Biochemist: The target is a DUF5655 domain-containing protein from a Flavobacteriales bacterium: MALVDDWPDVRWEFASGSFMAKVPTTFLRVRPRSRDVQVTFMLDRVVDEFPVTEHIQQSARRVAHAVHVDDPAQVDGQLLNWLREAHALCRR

The starting binder is an antibody Fv, numbered sequentially along each chain: VH: EVQLVESGGGLVQPGGSLRLSCAASGFSLSYGIYHWVRQAPGKGLEWVARINTSTGTIRYADSVKGRFTISADTSKNTAYLQMNSLRAEDTAVYYCARHPSILSFLFPILTYWGQGTLVTVSS VL: DIQMTQSPSSLSASVGDRVTITCRASQDINYGGINFLAWYQQKPGKAPKLLIYWASRLQSGVPSRFSGSGSGTDFTLTISSLQPEDFATYYCQQSYSYPWTFGQGTKVEIK

Where do they meet?

Structural biologist: Heavy CDR-H3 lies against a hydrophobic surface that includes target Trp12, Phe19 and Val30 on strands and Leu80 and Leu83 on a helix. Heavy CDR-H2 meets the acidic loop around target Asp5, while the light chain reaches the target's N-terminus, Arg33 and Pro72. Every structure and binding effect here is computed, not measured.

Biochemist: Do light G32L, Y96I and S97L improve recognition?

Structural biologist: No, predicted recognition is about the same, so the start remains the running best. Light Leu32 settles against target Phe14 and Phe19, and light Leu97 against target Met1, where the smaller originals only grazed. Light Ile96 keeps tyrosine's backbone hydrogen bond to target Ala2. Heavy Phe105 loses target Phe19, perhaps offsetting the gains.

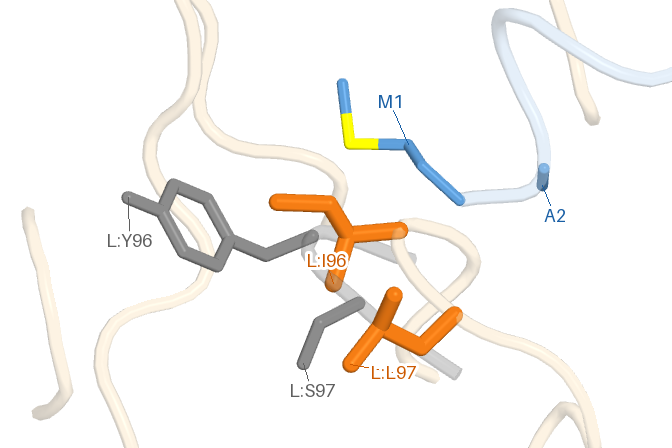
Light Y96I and S97L beside target Met1 and Ala2, with old side chains gray, new ones orange and target residues blue. In every panel, a dashed line is a polar contact in that particular model; the text follows the consensus of the predictions, so the two can differ.

Biochemist: Would heavy F27N with light Y53R and S97D leave binding unaffected?

Structural biologist: Yes, essentially, in the prediction. Light framework position 53 trades packing on target Pro72 for a hydrogen bond to the target's Asp70 backbone. The other two positions make little contact before or after.

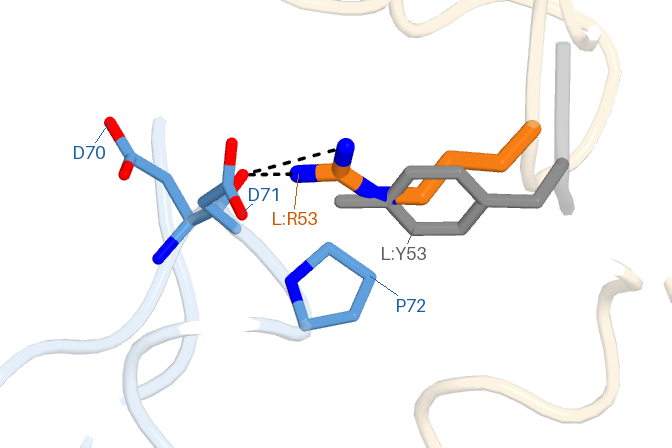
Light Y53R beside target Asp70, Asp71 and Pro72.

Biochemist: What's the binding outcome of heavy I102V?

Structural biologist: A predicted improvement, which carries forward. In CDR-H3, isoleucine touches target Trp7, Leu80 and Leu83, whereas valine sits against target Leu79 and Leu80. Heavy Arg50, Asn52 and Thr57 all gain contacts with target Asp6, so the shorter side chain may let CDR-H2 seat better.

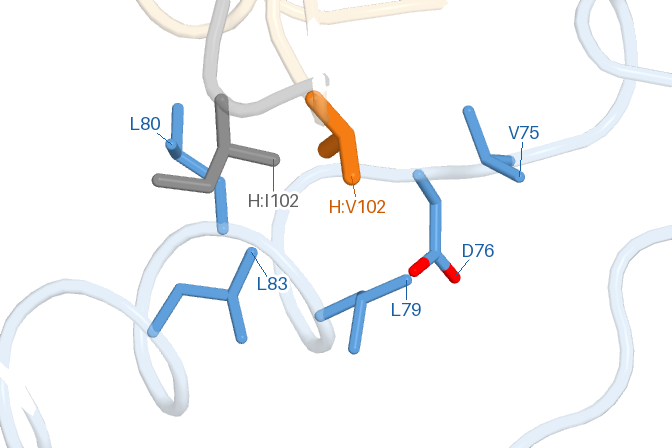
Heavy I102V near target Leu79, Leu80 and Leu83, with the old binder laid onto the new pose.

Biochemist: How does a design with heavy F105Y and L106P plus light Y96F compare with the running best?

Structural biologist: It is predicted to underperform badly, with no reliable placement on the target. Heavy Phe105 and Leu106 normally cover target Leu3, Trp12, Phe19 and Val30. A buried hydroxyl or proline's constrained backbone might disrupt that fit, but no mutation can be singled out.

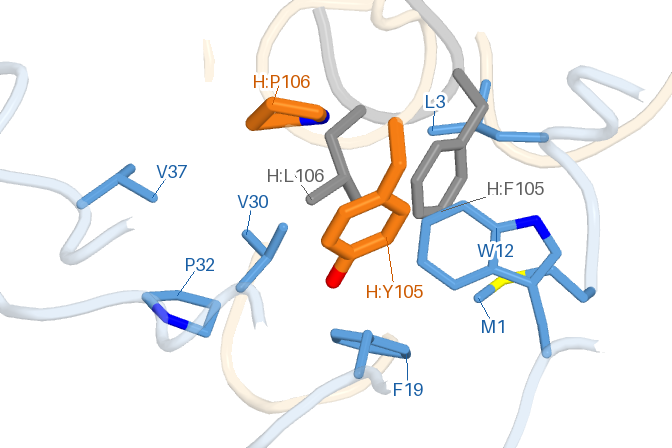
Heavy F105Y and L106P with target Leu3, Trp12, Phe19 and Val30.

Biochemist: Does light R57L hurt binding?

Structural biologist: Yes, modelled binding suffers. Light Arg57 in CDR-L2 hydrogen-bonds to the backbone of target Arg33 and Asp36. Leucine's side chain cannot donate those bonds and only brushes that loop, which probably explains the loss.

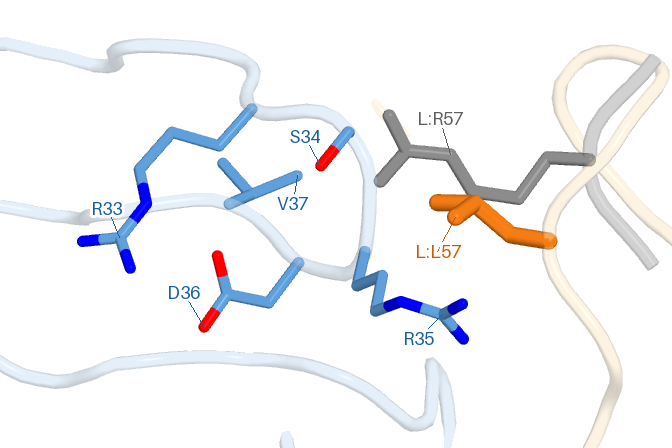
Light R57L beside the target loop from Arg33 to Asp36.

Biochemist: Do heavy S30N and light Q59S improve recognition?

Structural biologist: No, predicted recognition worsens. Light Ser59 lacks glutamine's hydrogen bond to target Asp71, and heavy Asn30 loses serine's faint contact with target Arg84. Either could matter.

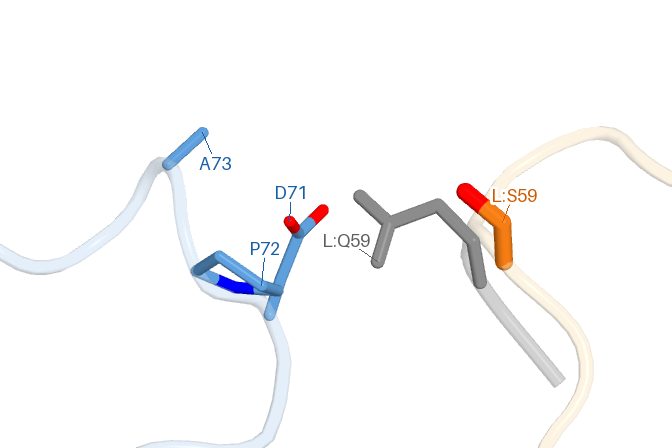
Light Q59S beside target Asp71, Pro72 and Ala73.

Biochemist: Is it true that heavy S101A would leave binding unaffected?

Structural biologist: No, binding is expected to drop. Serine only grazes target Leu80, and alanine makes no lasting contact, so local contacts explain little. The effect may be indirect: heavy Thr111 loses target Ala73, and light Gln59 loses target Asp71.

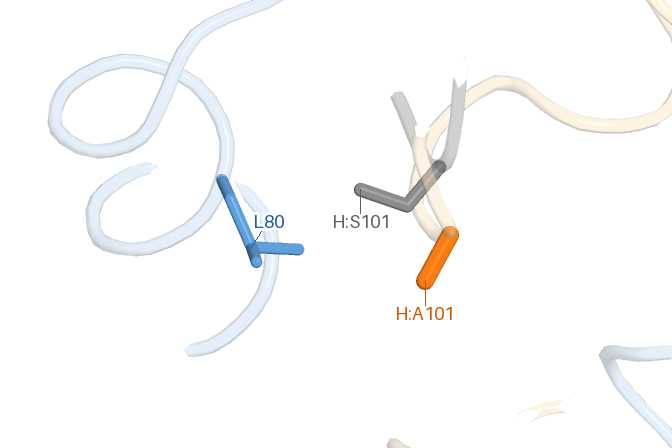
Heavy S101A near target Leu80.

Biochemist: What comes of light G32S?

Structural biologist: A reduction in predicted binding. Serine in CDR-L1 lies more closely against target Phe14 and Phe19 than glycine does, yet heavy Arg50, Asn52 and Thr57 lose their interactions with target Asp6. A local gain seems to carry a distant cost.

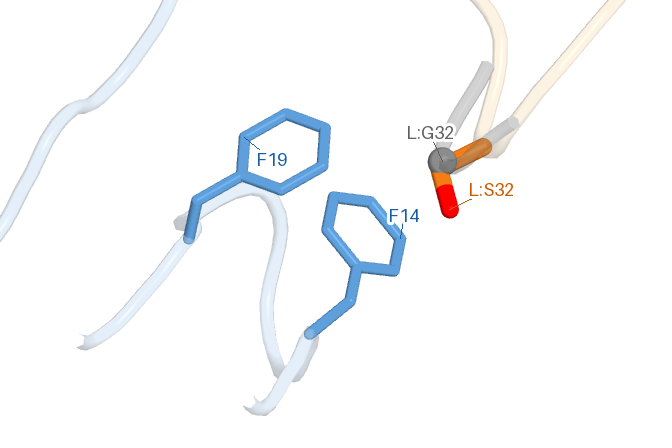
Light G32S beside target Phe14 and Phe19.

Biochemist: How does light Y53R alone compare with the running best?

Structural biologist: It probably underperforms. Arginine again exchanges packing on target Pro72 for a bond to the target's Asp70 backbone. The modelled pose shifts, and heavy Arg50 and Asn52 lose contacts with target Asp6. The starting design lacks those contacts, which may be why it tolerates this mutation in combination.

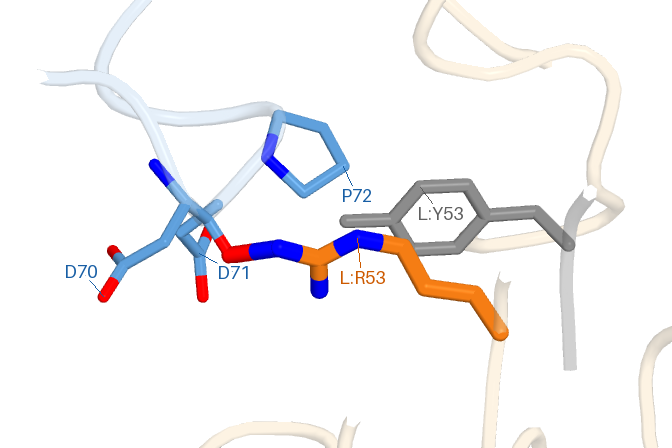
Light Y53R near target Asp70, Asp71 and Pro72.

Biochemist: Does light G32D hurt binding?

Structural biologist: Yes, severely in the prediction, and no dependable pose emerges. Replacing glycine puts a charge beside target Phe14 and Phe19, which would presumably offer a carboxylate little compensation for shedding water.

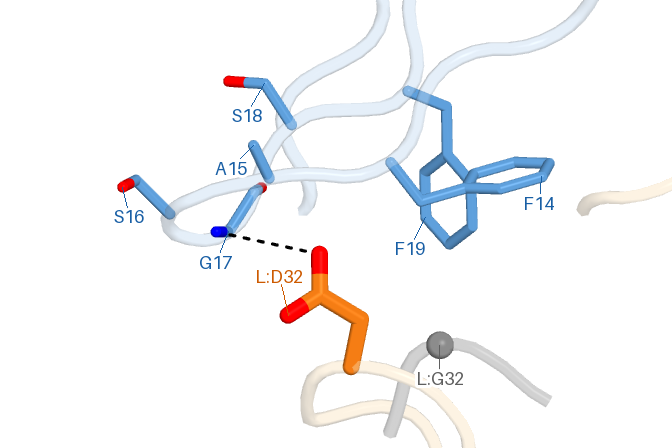
Light G32D with the target segment from Phe14 to Phe19.

Biochemist: Do heavy T57Y and light R57S confer better recognition?

Structural biologist: No, predicted recognition is far worse, and the binder's placement is uncertain. Both originals make hydrogen bonds: heavy Thr57 to target Asp6, and light Arg57 to the target's Arg33 and Asp36 backbone. Tyrosine may be too bulky, serine too short, or both.

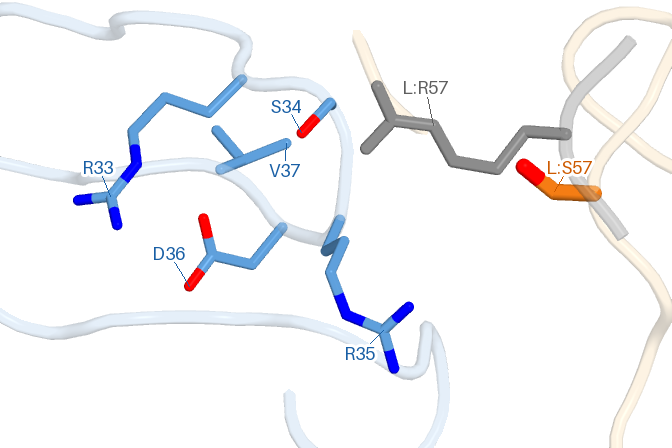
Light R57S with the target segment from Arg33 to Val37.

Biochemist: Would heavy T55M leave binding unaffected?

Structural biologist: No, computed binding rises, making this the running best. Threonine in CDR-H2 rests on target Asp6; the longer, flexible methionine also reaches target Trp7, and heavy Thr57 adds packing against target Asp6. That extra coverage may help.

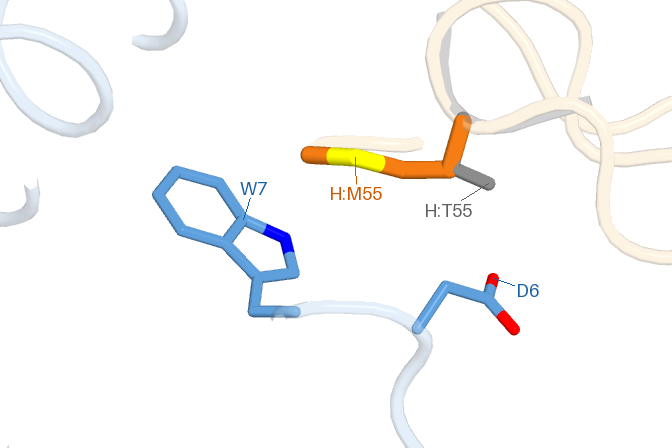
Heavy T55M beside target Asp6 and Trp7.

Biochemist: What's the outcome of heavy Y31R and V102E?

Structural biologist: Weaker predicted binding. Heavy Arg31 loses tyrosine's packing on target Gly77 and Leu80. Heavy Glu102 keeps target Leu80 and forms a salt bridge with target Arg84, but gives up target Val75 and Leu79 as the pose shifts. The bridge apparently cannot repay the lost packing.

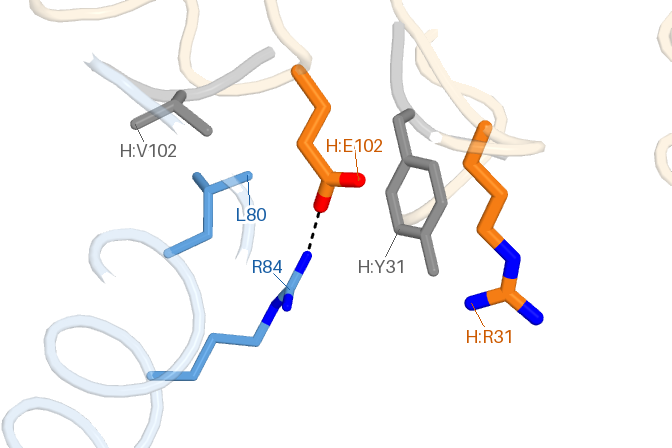
Heavy V102E and Y31R near target Leu80 and Arg84, with the old binder laid onto the new pose.

Biochemist: Evaluate heavy T57V and F105T with light S97D against the running best.

Structural biologist: This design probably outperforms it, and all three mutations carry forward. Heavy Thr105 keeps phenylalanine's contacts with target Leu3 and Trp12, loses target Phe19, and adds hydrogen bonds to target Asp5 and the Val4 backbone. Its methyl and hydroxyl plausibly suit this boundary between hydrophobic and polar surfaces. Heavy Val57 still rests on target Asp6, without threonine's hydrogen bond, and light position 97 still lacks a stable contact. Their separate contributions are unresolved.

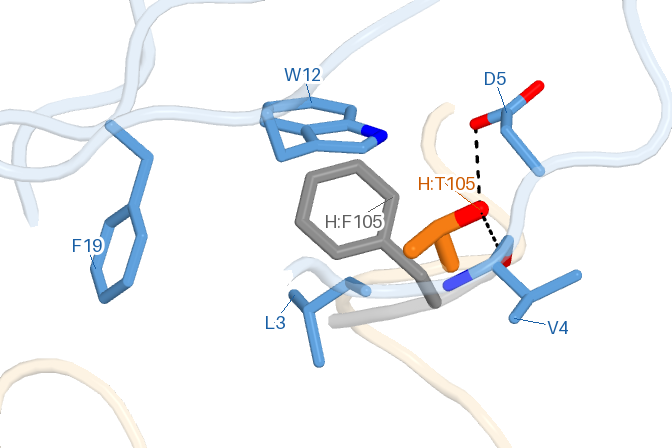
Heavy F105T among target Leu3, Val4, Asp5, Trp12 and Phe19.

Biochemist: Do heavy V57K and T111L with light Y31L hurt binding?

Structural biologist: Yes, predicted binding falls sharply. Light Leu31 loses tyrosine's contact with target Phe14. Heavy Lys57 gains a bond to the target's Asp5 backbone, but heavy Thr105 loses its bond to that residue, and heavy Leu106 leaves target Trp12. Heavy position 111 touches target Ala73 either way. Those losses may contribute, though they don't clearly explain so large a fall.

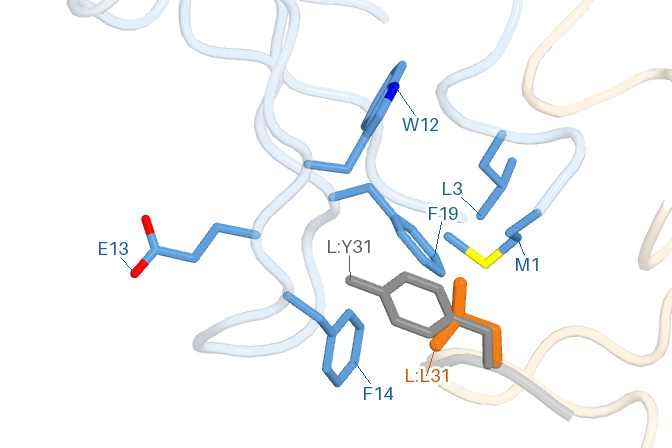
Light Y31L among target Met1, Leu3, Phe14 and Phe19.

Biochemist: Do heavy M55T and light Q59A improve recognition?

Structural biologist: No, modelled recognition is about level, so the running best stands. Heavy Thr55 now reaches both target Asp6 and Trp7, suggesting methionine is dispensable in this setting. Light Ala59 loses the hydrogen bond to target Asp71, so that bond alone may not explain the earlier result with light Q59S.

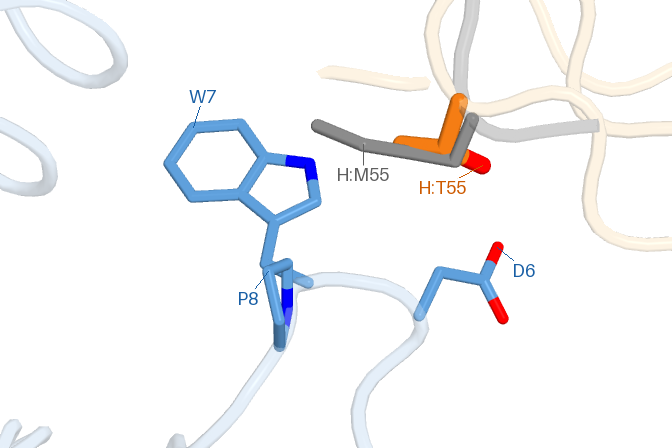
Heavy M55T beside target Asp6, Trp7 and Pro8.

Biochemist: Is it true that heavy Y31F would leave binding unaffected?

Structural biologist: Yes, predicted binding hardly moves, and tyrosine stays. Phenylalanine in CDR-H1 keeps target Leu80 but loses target Arg84, suggesting that the hydroxyl and that contact add little.

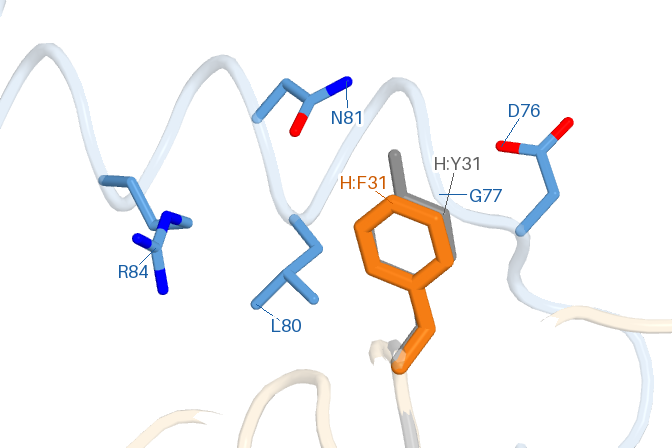
Heavy Y31F near target Leu80 and Arg84.

Biochemist: What's the binding outcome of heavy Y31Q with light Y96W?

Structural biologist: A predicted improvement, and both are kept. Heavy Gln31 also retains target Leu80 and loses target Arg84. In CDR-L3, light Tyr96 only skims target Met1, whereas tryptophan lies against target Ala2 and makes backbone-to-backbone hydrogen bonds with both residues. Better pairing with the N-terminus is a plausible cause, though neither mutation is tested alone.

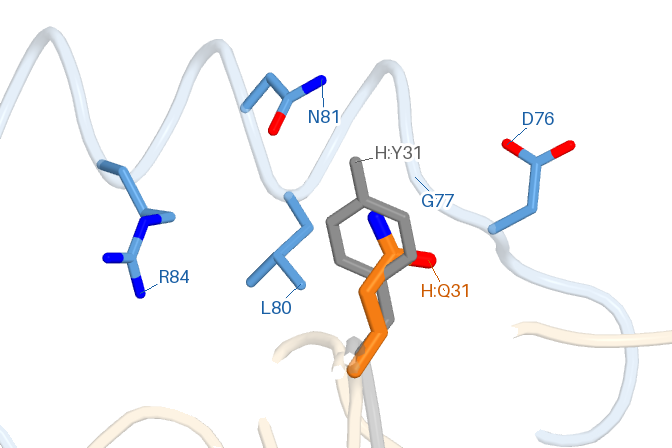
Heavy Y31Q near target Gly77, Leu80 and Arg84.

Biochemist: Which design is best overall?

Structural biologist: That last one, with a confidently modelled interface and far better predicted binding than the start. It carries heavy Y31Q, T55M, T57V, I102V and F105T, plus light Y96W and S97D: VH: EVQLVESGGGLVQPGGSLRLSCAASGFSLSQGIYHWVRQAPGKGLEWVARINTSMGVIRYADSVKGRFTISADTSKNTAYLQMNSLRAEDTAVYYCARHPSVLSTLFPILTYWGQGTLVTVSS VL: DIQMTQSPSSLSASVGDRVTITCRASQDINYGGINFLAWYQQKPGKAPKLLIYWASRLQSGVPSRFSGSGSGTDFTLTISSLQPEDFATYYCQQSWDYPWTFGQGTKVEIK

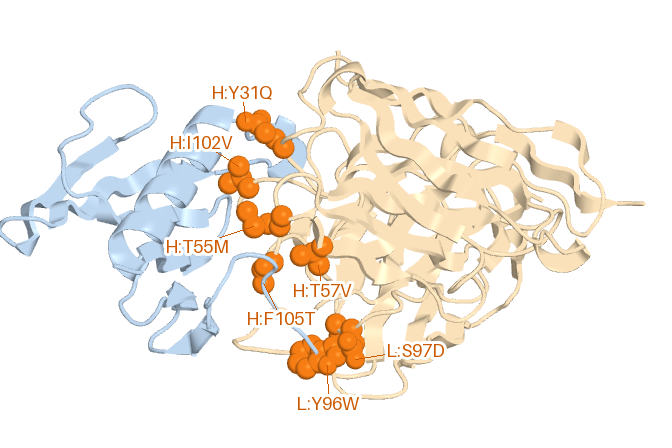
The final complex, with the target pale blue, the binder pale orange and side chains that differ from the start as orange spheres.

Biochemist: So what does this target want from a binder?

Structural biologist: The predictions favor a hydrophobic CDR-H3 core: compact heavy Val102 against target Val75, Leu79 and Leu80, with heavy Leu103 and Leu106 on the strands. At its edge, heavy Thr105 combines packing with a hydrogen bond to target Asp5. Target Asp6 is best surrounded by a positive charge from heavy Arg50, a hydrogen bond from heavy Asn52, and packing from heavy positions 55 and 57.

On the light chain, they favor aromatic Tyr31 against target Phe14 and Phe19, Tyr53 against target Pro72, Arg57 donating bonds to the target's backbone, and Trp96 with Asp97 along the target's N-terminus.

They disfavor serine and especially aspartate at light 32, alanine at heavy 101, and leucine at light 57. Glutamate at heavy 102, proline at heavy 106, and lysine or tyrosine at heavy 57 are suspect too, though each appears only alongside other mutations.